The target was a Fic family protein from Bacteroides.

Target sequence: MVEKEHLSTTQVENLIAVIGENTYSVTEMMEKLQLNNRRYFTKEYLKIAVTEGQVEPIYPESPNHPRQKYRLTDKGKGLLQ

Starting nanobody, numbered sequentially along the chain: QVQLVETGGGLVQAGGSLRLSCVASGGTSSIFNIGWFRQAPGKERDFVAGIFWRSGATYYQDSVKGRFTISRDNAKNTVYLQMNSLKPEDTAVYYCKAKVRVSSTGLDLADVWGRGTLVTVSS

Predicted structure:
């Protein structure tokens, strides 16, 4: 079952709540979470949420795309309902 | 078996405030999140606001941001919806819903609904 990792970290829960129905850059997500350390954010929030299938990049074929943004997957949105 | 009971509904004039309460009992350690939904006559049940049980993170439907606040009292297993600046279009039956972990499978979430409380906002 895709949901076998139900309990995301509290950091990931905060990220999911912040994104909602929006599409945000790393800078925008960090601003809303009031974080200023990009490496910490990527490691403890973003990479986990993407690996767990809750958040996805809009340019998946180009991980370092200069205009990369992120949104909730259907799985991620389902947690907010 | 998680059970939810809503209270606090009633009649209020436009511009007024109400606070709804959702009291959770039975197996509350299995709760993943709690949310408020509302259903106006002839309409589908719509999400209003929610809170993650562990982290306390909150999220809101755009139409209520800035007017409604969801919160939790840890000691009372109670979730509140503070509704300010009420408008006639906020008139609806308000339902509390919990997503709960199903321990027998360990992996799935199930929905538990309260019976609802009526909020009427007069002009």
């Amino acid at each position: 079952m895709v949901e076998k990792e139900h309990l995301s970290t509290t950091q990931v829960e905060n990220l999911i709540a912040v994104i909602g129905e929006n599409t945000y850059s790393v800078t925008e997500m960090m601003e809303k979470l009031q974080l200023n350390n990009r490496r910490y954010f990527t490691k403890e929030y973003l990479k986990i949420a993407v690996t767990e299938g809750q958040v996805e990049p809009i340019y998946p074929e180009s991980p370092n795309h200069p205009r990369q943004k992120y949104r909730l997957t259907d799985k991620g949105k389902g947690l907010l309902q | 078996q998680v059970q939810l009971v809503e209270t606090g509904g009633g009649l209020v004039q436009a511009g007024g405030s109400l606070r709804l309460s959702c009291v959770a009992s039975g197996g509350t350690s299995s709760i993943f999140n709690i949310g408020w939904f509302r259903q106006a006559p002839g309409k589908e049940r719509d999400f209003v606001a929610g809170i993650f049980w562990r982290s306390g993170a909150t999220y809101y439907q755009d139409s209520v941001k800035g007017r409604f606040t969801i919160s939790r009292d840890n000691a009372k297993n109670t979730v509140y919806l503070q509704m300010n600046s009420l408008k006639p279009e906020d008139t609806a039956v308000y339902y509390c819903k919990a997503k709960v972990r199903v321990s027998s499978t360990g992996l799935d979430l199930a929905d538990v609904w309260g019976r609802g409380t009526l909020v009427t906002v007069s002009s």

Nothing here was measured: all structures and effects on binding were computed.

## Design 1: N33V/L107Q

The binder's Asn33 (CDR1) hydrogen-bonded to the backbone of target Leu79, and its Leu107 (CDR3) rested against target Lys4. The pair was predicted to be affinity-neutral and was not kept. Val33 only grazed Leu79 and Gln107 found no lasting partner, so neither original contact seemed essential.

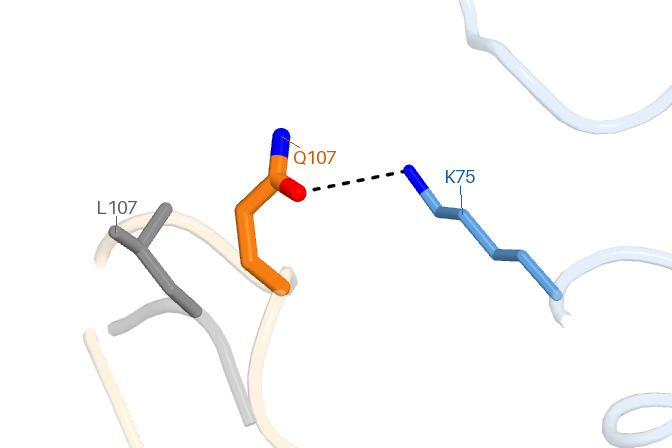
L107Q near target Lys75, with the old side chain gray, the new one orange and target residues blue. The close-ups each come from a single predicted structure, whose polar contacts are dashed; the description keeps to bonds found in a majority of the models.

## Design 2: F32N/S55K

Phe32 (CDR1) lay against target Leu7 and Leu79, while Ser55 (CDR2) touched Thr10 and hydrogen-bonded to Glu13. With both substitutions in place, predicted binding fell. The binder could not be placed reliably; lost hydrophobic packing or crowding by lysine could have been responsible.

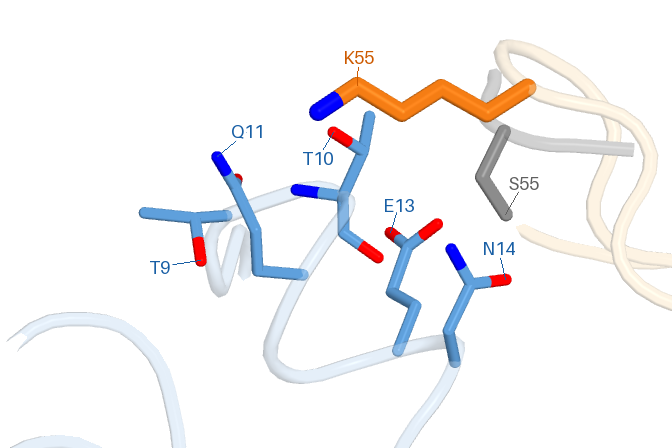
S55K overlaid beside target Thr10, Glu13 and Asn14.

## Design 3: K97Y/D108H

In CDR3, Lys97 hydrogen-bonded to the backbone of target Gln81, and Asp108 had no regular partner. By the model's reckoning, the variant bound more weakly than the working design. Its position was uncertain, and the two effects could not be separated.

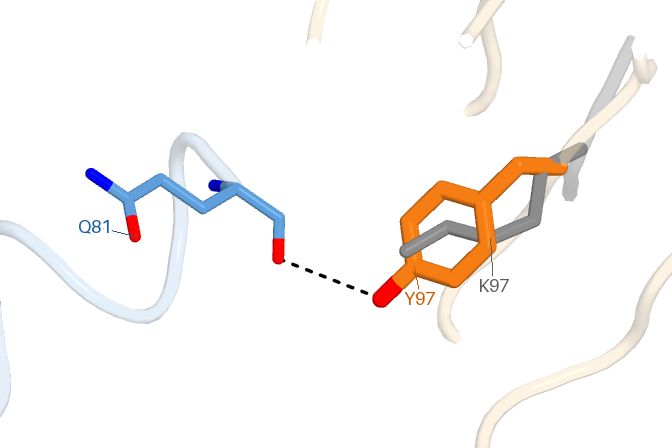
K97Y beside target Gln81.

## Design 4: F52W/L109E

Phe52 (CDR2) sat against target Glu13 and Leu80, and Leu109 (CDR3) brushed Leu79. The substitutions compromised predicted affinity. No dependable arrangement emerged, perhaps because tryptophan was too large or glutamate suited the leucine surface poorly.

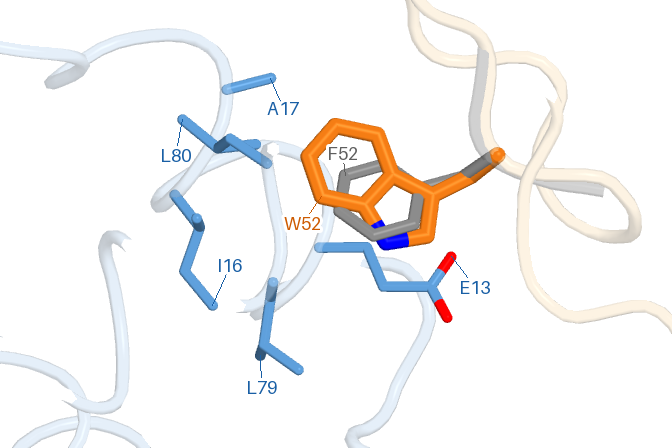
F52W overlaid among target Glu13, Ile16, Ala17, Leu79 and Leu80.

## Design 5: A57N/G106S

Ala57 (CDR2) contacted target Asn14, and Gly106 (CDR3) just reached His6. The pair was predicted to leave a poorer binder than the working design. Both substitutions enlarged small residues near the target, but the docking was too doubtful to establish crowding.

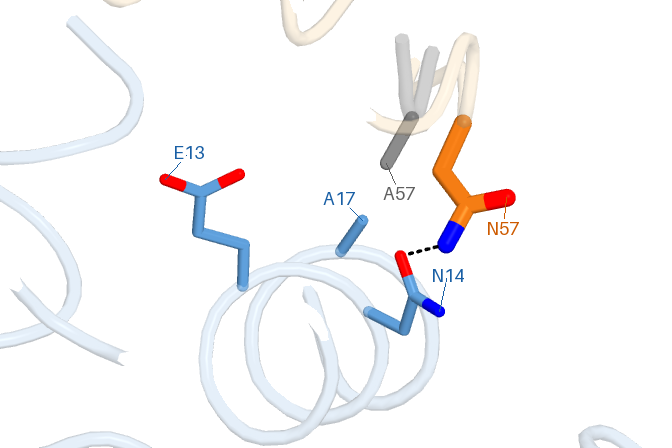
A57N beside target Glu13, Asn14 and Ala17.

## Design 6: R54S/R101K

Arg54 (CDR2) skimmed target Ser8, Thr10 and Glu13, whereas Arg101 (CDR3) had no consistent contact. The predicted verdict on binding was steady, and the starting design stayed. Ser54 still brushed Thr10 and Glu13, Lys101 remained unengaged, and binder Leu107 left Lys4. Neither arginine appeared to contribute much at this stage.

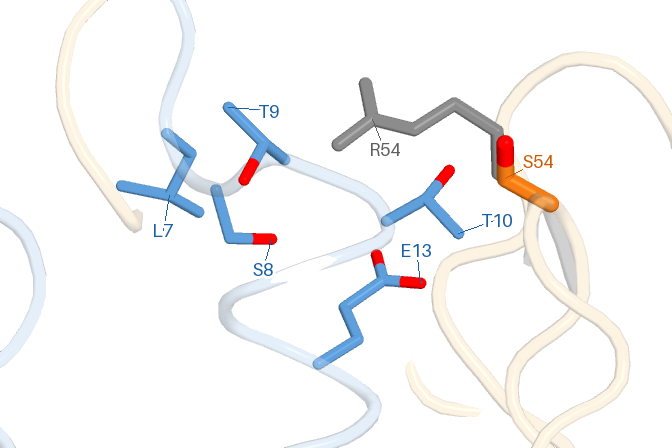
R54S near target Ser8, Thr10 and Glu13.

## Design 7: S104I

Ser104 (CDR3) made no persistent contact with the target. The substitution was computed to be affinity-neutral and was set aside. Isoleucine only grazed target Glu5, apparently burying little surface, and binder Lys99 stopped packing against Gln81.

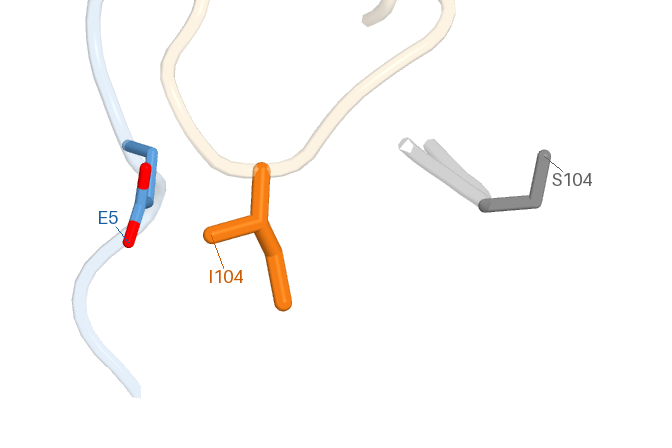
S104I near target Glu5.

## Design 8: S55G

Ser55 lay against target Thr10 and Glu13, hydrogen-bonding to the latter. With S55G in place, predicted binding rose, and this became the working design. Glycine kept only light contact with both residues, and binder Leu107 came away from Lys4. The contacts did not explain the gain, though glycine may have eased the CDR2 turn.

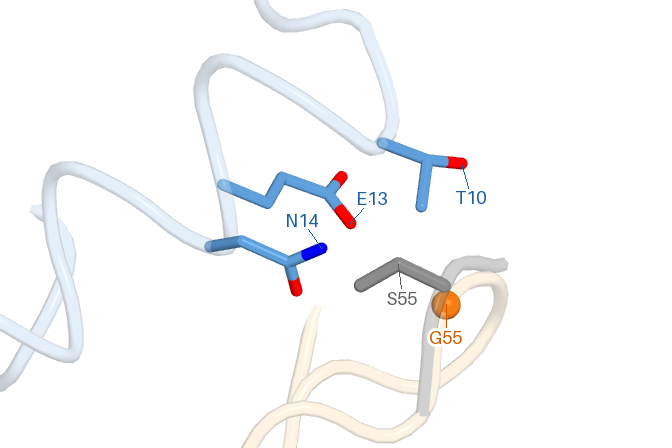
S55G beside target Thr10, Glu13 and Asn14.

## Design 9: F52S/S104G

Phe52 covered target Glu13 and Leu80, while Ser104 was unengaged. The model rated this variant a weaker binder than the working design. It had no well-defined placement. Losing the aromatic ring was a plausible cause, although a looser CDR3 could also have mattered.

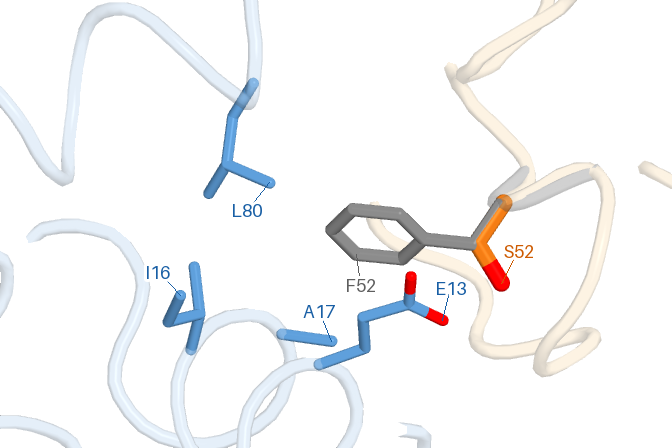
F52S overlaid near target Glu13, Ile16, Ala17 and Leu80.

## Design 10: G55K/K99W

Gly55 lightly touched target Thr10 and Glu13, and Lys99 (CDR3) hydrogen-bonded to the backbone of Gln81. The pair severely compromised predicted affinity. The complex was poorly defined; either bulky replacement might have obstructed the fit, and tryptophan also removed a charged donor.

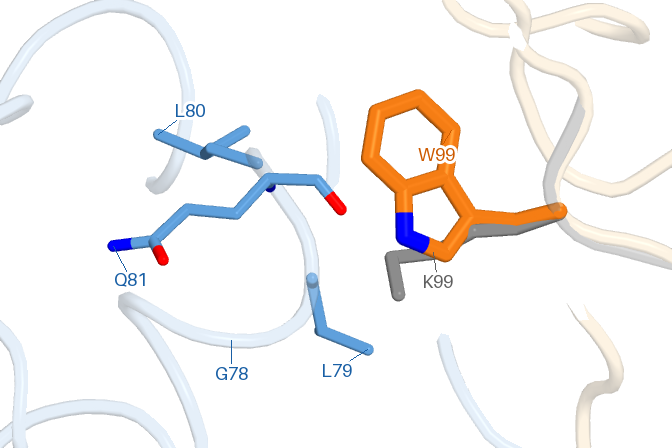
K99W overlaid beside target Gly78, Leu79, Leu80 and Gln81.

## Design 11: F52Y/G55K

Phe52 rested on target Glu13 and Leu80, with Gly55 just reaching Thr10 and Glu13. These substitutions were predicted to leave a much poorer binder. Its orientation was unresolved. Every design carrying Lys55 had lost ground despite the nearby Glu13, suggesting little room there, but lysine was never tested alone.

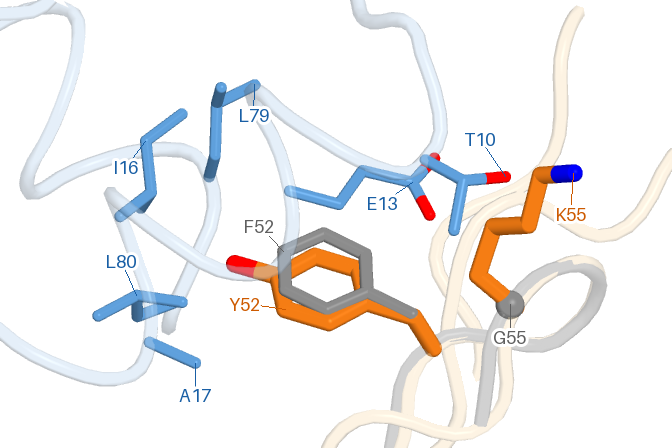
F52Y/G55K overlaid near target Thr10, Glu13, Ala17 and Leu80.

## Design 12: Y59N/K97T

Tyr59 (CDR2) lay across target Ala17 and Leu80, and Lys97 bonded to the Gln81 backbone. The computed verdict was that binding worsened greatly. No trustworthy complex resulted, possibly because the shorter side chains could neither cover the hydrophobic patch nor reach Gln81.

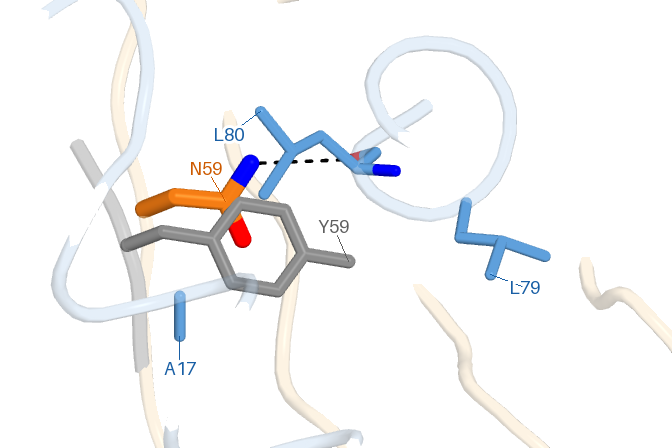
Y59N near target Ala17, Leu79 and Leu80.

## Design 13: R101Y/S103E

Neither Arg101 nor Ser103, both in CDR3, held a regular contact with the target. The pair was predicted to be affinity-enhancing, and both joined S55G in the working design.

Tyr101 packed against target Lys4, His6 and Leu7 and hydrogen-bonded to the Leu7 backbone. Glu103 bonded to Lys4 through its own backbone, so there was no clear role for its charge. Binder Phe32 regained Leu7, and binder Arg54 now packed against and hydrogen-bonded to His6. Together, the substitutions seemed to recruit the target's N-terminal loop.

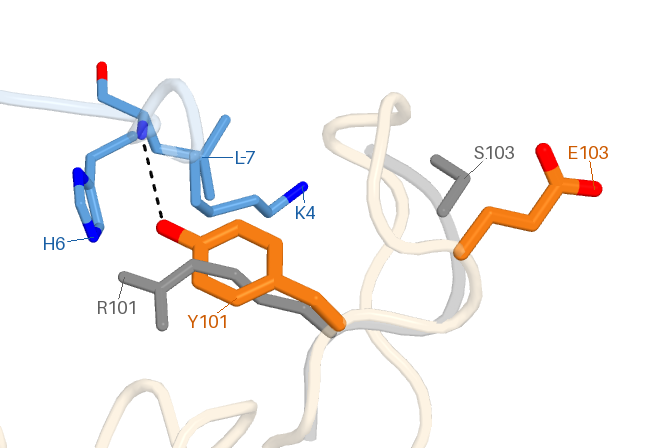
R101Y/S103E beside target Lys4, His6 and Leu7.

## Design 14: T58L/S104I

Thr58 (CDR2) grazed target Ala17, and the backbone of Ser104 now hydrogen-bonded to Lys4. With this pair in place, predicted binding rose, and both were carried forward.

Leu58 still only brushed Ala17. Ile104 kept the Lys4 bond, packed against Val2 and Lys4, and formed a backbone-to-backbone hydrogen bond with Glu5. S104I had been neutral in design 7, so it may have needed CDR3 to be seated on this loop first, although a contribution from Leu58 could not be excluded.

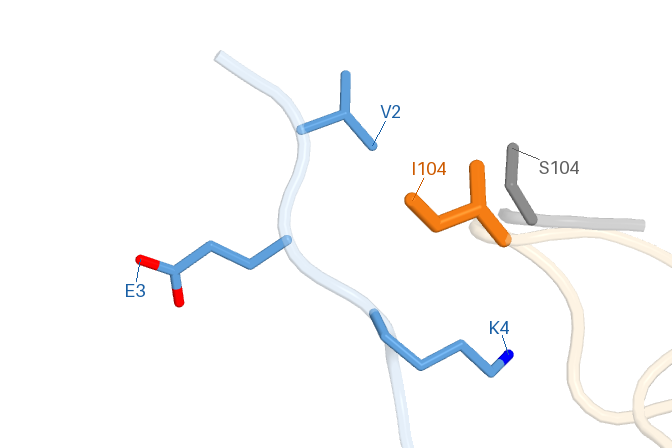
S104I beside target Val2, Glu3 and Lys4.

## Design 15: Y101F

Tyr101 contacted target Lys4, His6 and Leu7 and hydrogen-bonded to the Leu7 backbone. By the model's reckoning, Y101F bound far more weakly than the working design. Phenylalanine retained only the Leu7 packing, while binder Arg54 lost His6 and binder Glu103 lost its bond to Lys4. The tyrosine hydroxyl probably held the target loop in position for several neighbors.

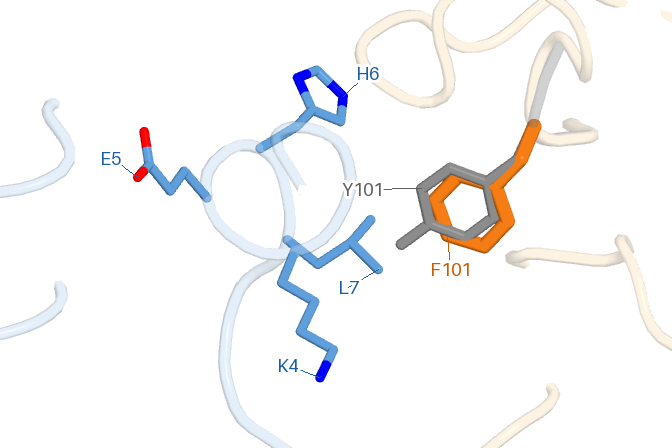
Y101F beside target Lys4, Glu5, His6 and Leu7.

## Design 16: E103G/I104S

Glu103 and Ile104 both made backbone hydrogen bonds to target Lys4; Ile104 also bonded to Glu5 and packed against Val2 and Lys4. The substitutions sharply compromised predicted affinity. Neither new residue held the target, and binder Tyr101 and Gly106 lost their Lys4 contacts. Greater flexibility and less hydrophobic surface probably released the tip of CDR3.

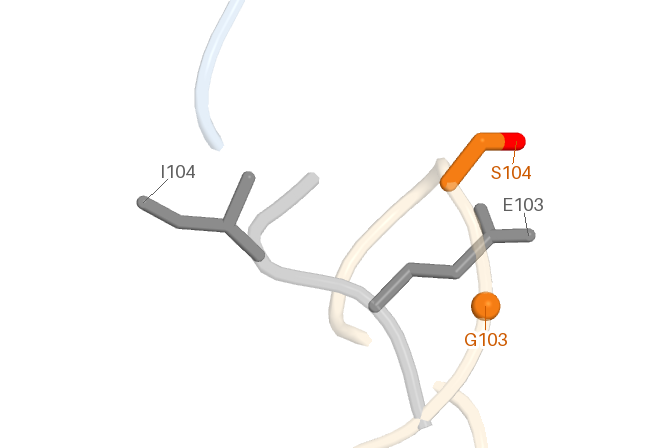
E103G/I104S, with no target residue close enough to be drawn.

## Design 17: Y59R

Tyr59 covered target Ala17 and Leu80. Against the working design, Y59R was predicted to leave a far poorer binder. Arginine kept Leu80 but lost Ala17. Binder Phe32 shifted from Leu7 to Glu13, binder Phe47 met Gln81, and binder Arg54 lost its His6 packing and a salt bridge with Glu13. A flexible, charged chain seemed a poor replacement for a flat ring on this nonpolar patch.

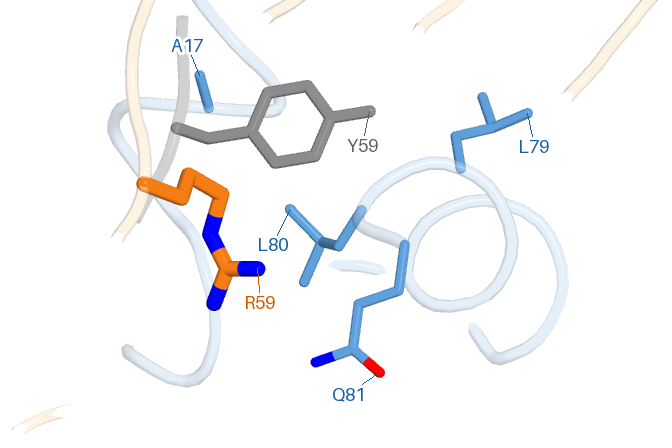
Y59R near target Ala17, Leu79, Leu80 and Gln81.

## Design 18: K97Y

Lys97 hydrogen-bonded to the backbone of target Gln81. The predicted verdict was that binding worsened greatly. The binder could not be positioned with any certainty. Consistent with the paired substitutions in designs 3 and 12, this suggested a need for a long, positively charged donor here.

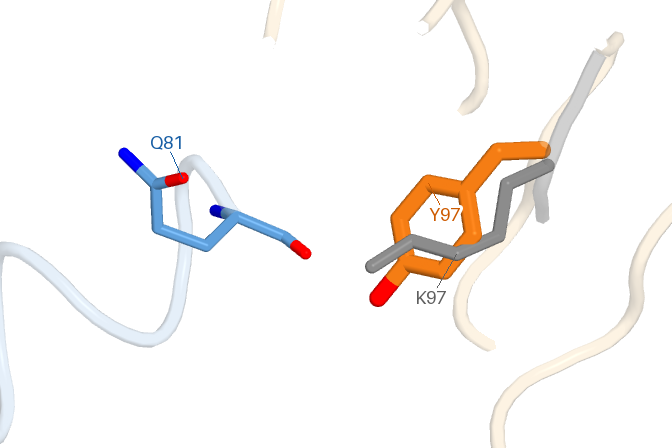
K97Y overlaid beside target Gln81.

## What the predictions favored

The best was design 14, carrying S55G/T58L/R101Y/S103E/S104I. It was predicted to bind far better than the start, with a confidently modelled interface.

Final sequence: QVQLVETGGGLVQAGGSLRLSCVASGGTSSIFNIGWFRQAPGKERDFVAGIFWRGGALYYQDSVKGRFTISRDNAKNTVYLQMNSLKPEDTAVYYCKAKVYVEITGLDLADVWGRGTLVTVSS

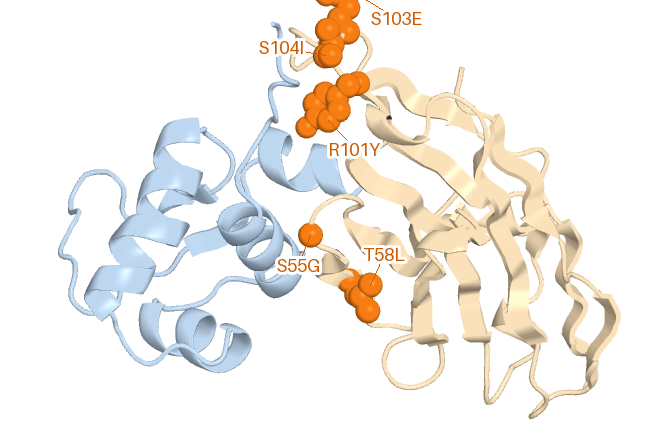
The final complex, with the target pale blue, the binder pale orange and side chains differing from the start as orange spheres.

On the target's helical face, the predictions favored aromatic cover: binder Phe52 over Glu13, Ala17 and Leu80, Tyr59 over Ala17 and Leu80, and Phe32 between Leu79 and the loop residue Leu7. Of these, only Tyr59 was tested alone. Glycine was preferred at binder position 55. Binder Lys97 appeared to anchor Gln81, although that residue ended the sequence modelled and might behave differently in a longer protein.

Along the target's N-terminal loop, they favored Tyr101 with its hydroxyl, and Glu103 and hydrophobic Ile104 together, with backbone hydrogen bonds to Lys4 and Glu5. Binder Arg54 linked this loop to the helix through His6, Ser8 and Glu13.

The clearest substitutions to avoid were Y101F, Y59R and K97Y. Paired substitutions also argued, less firmly, against lysine at 55, replacing Phe32 or Phe52, and shrinking positions 103 and 104 together.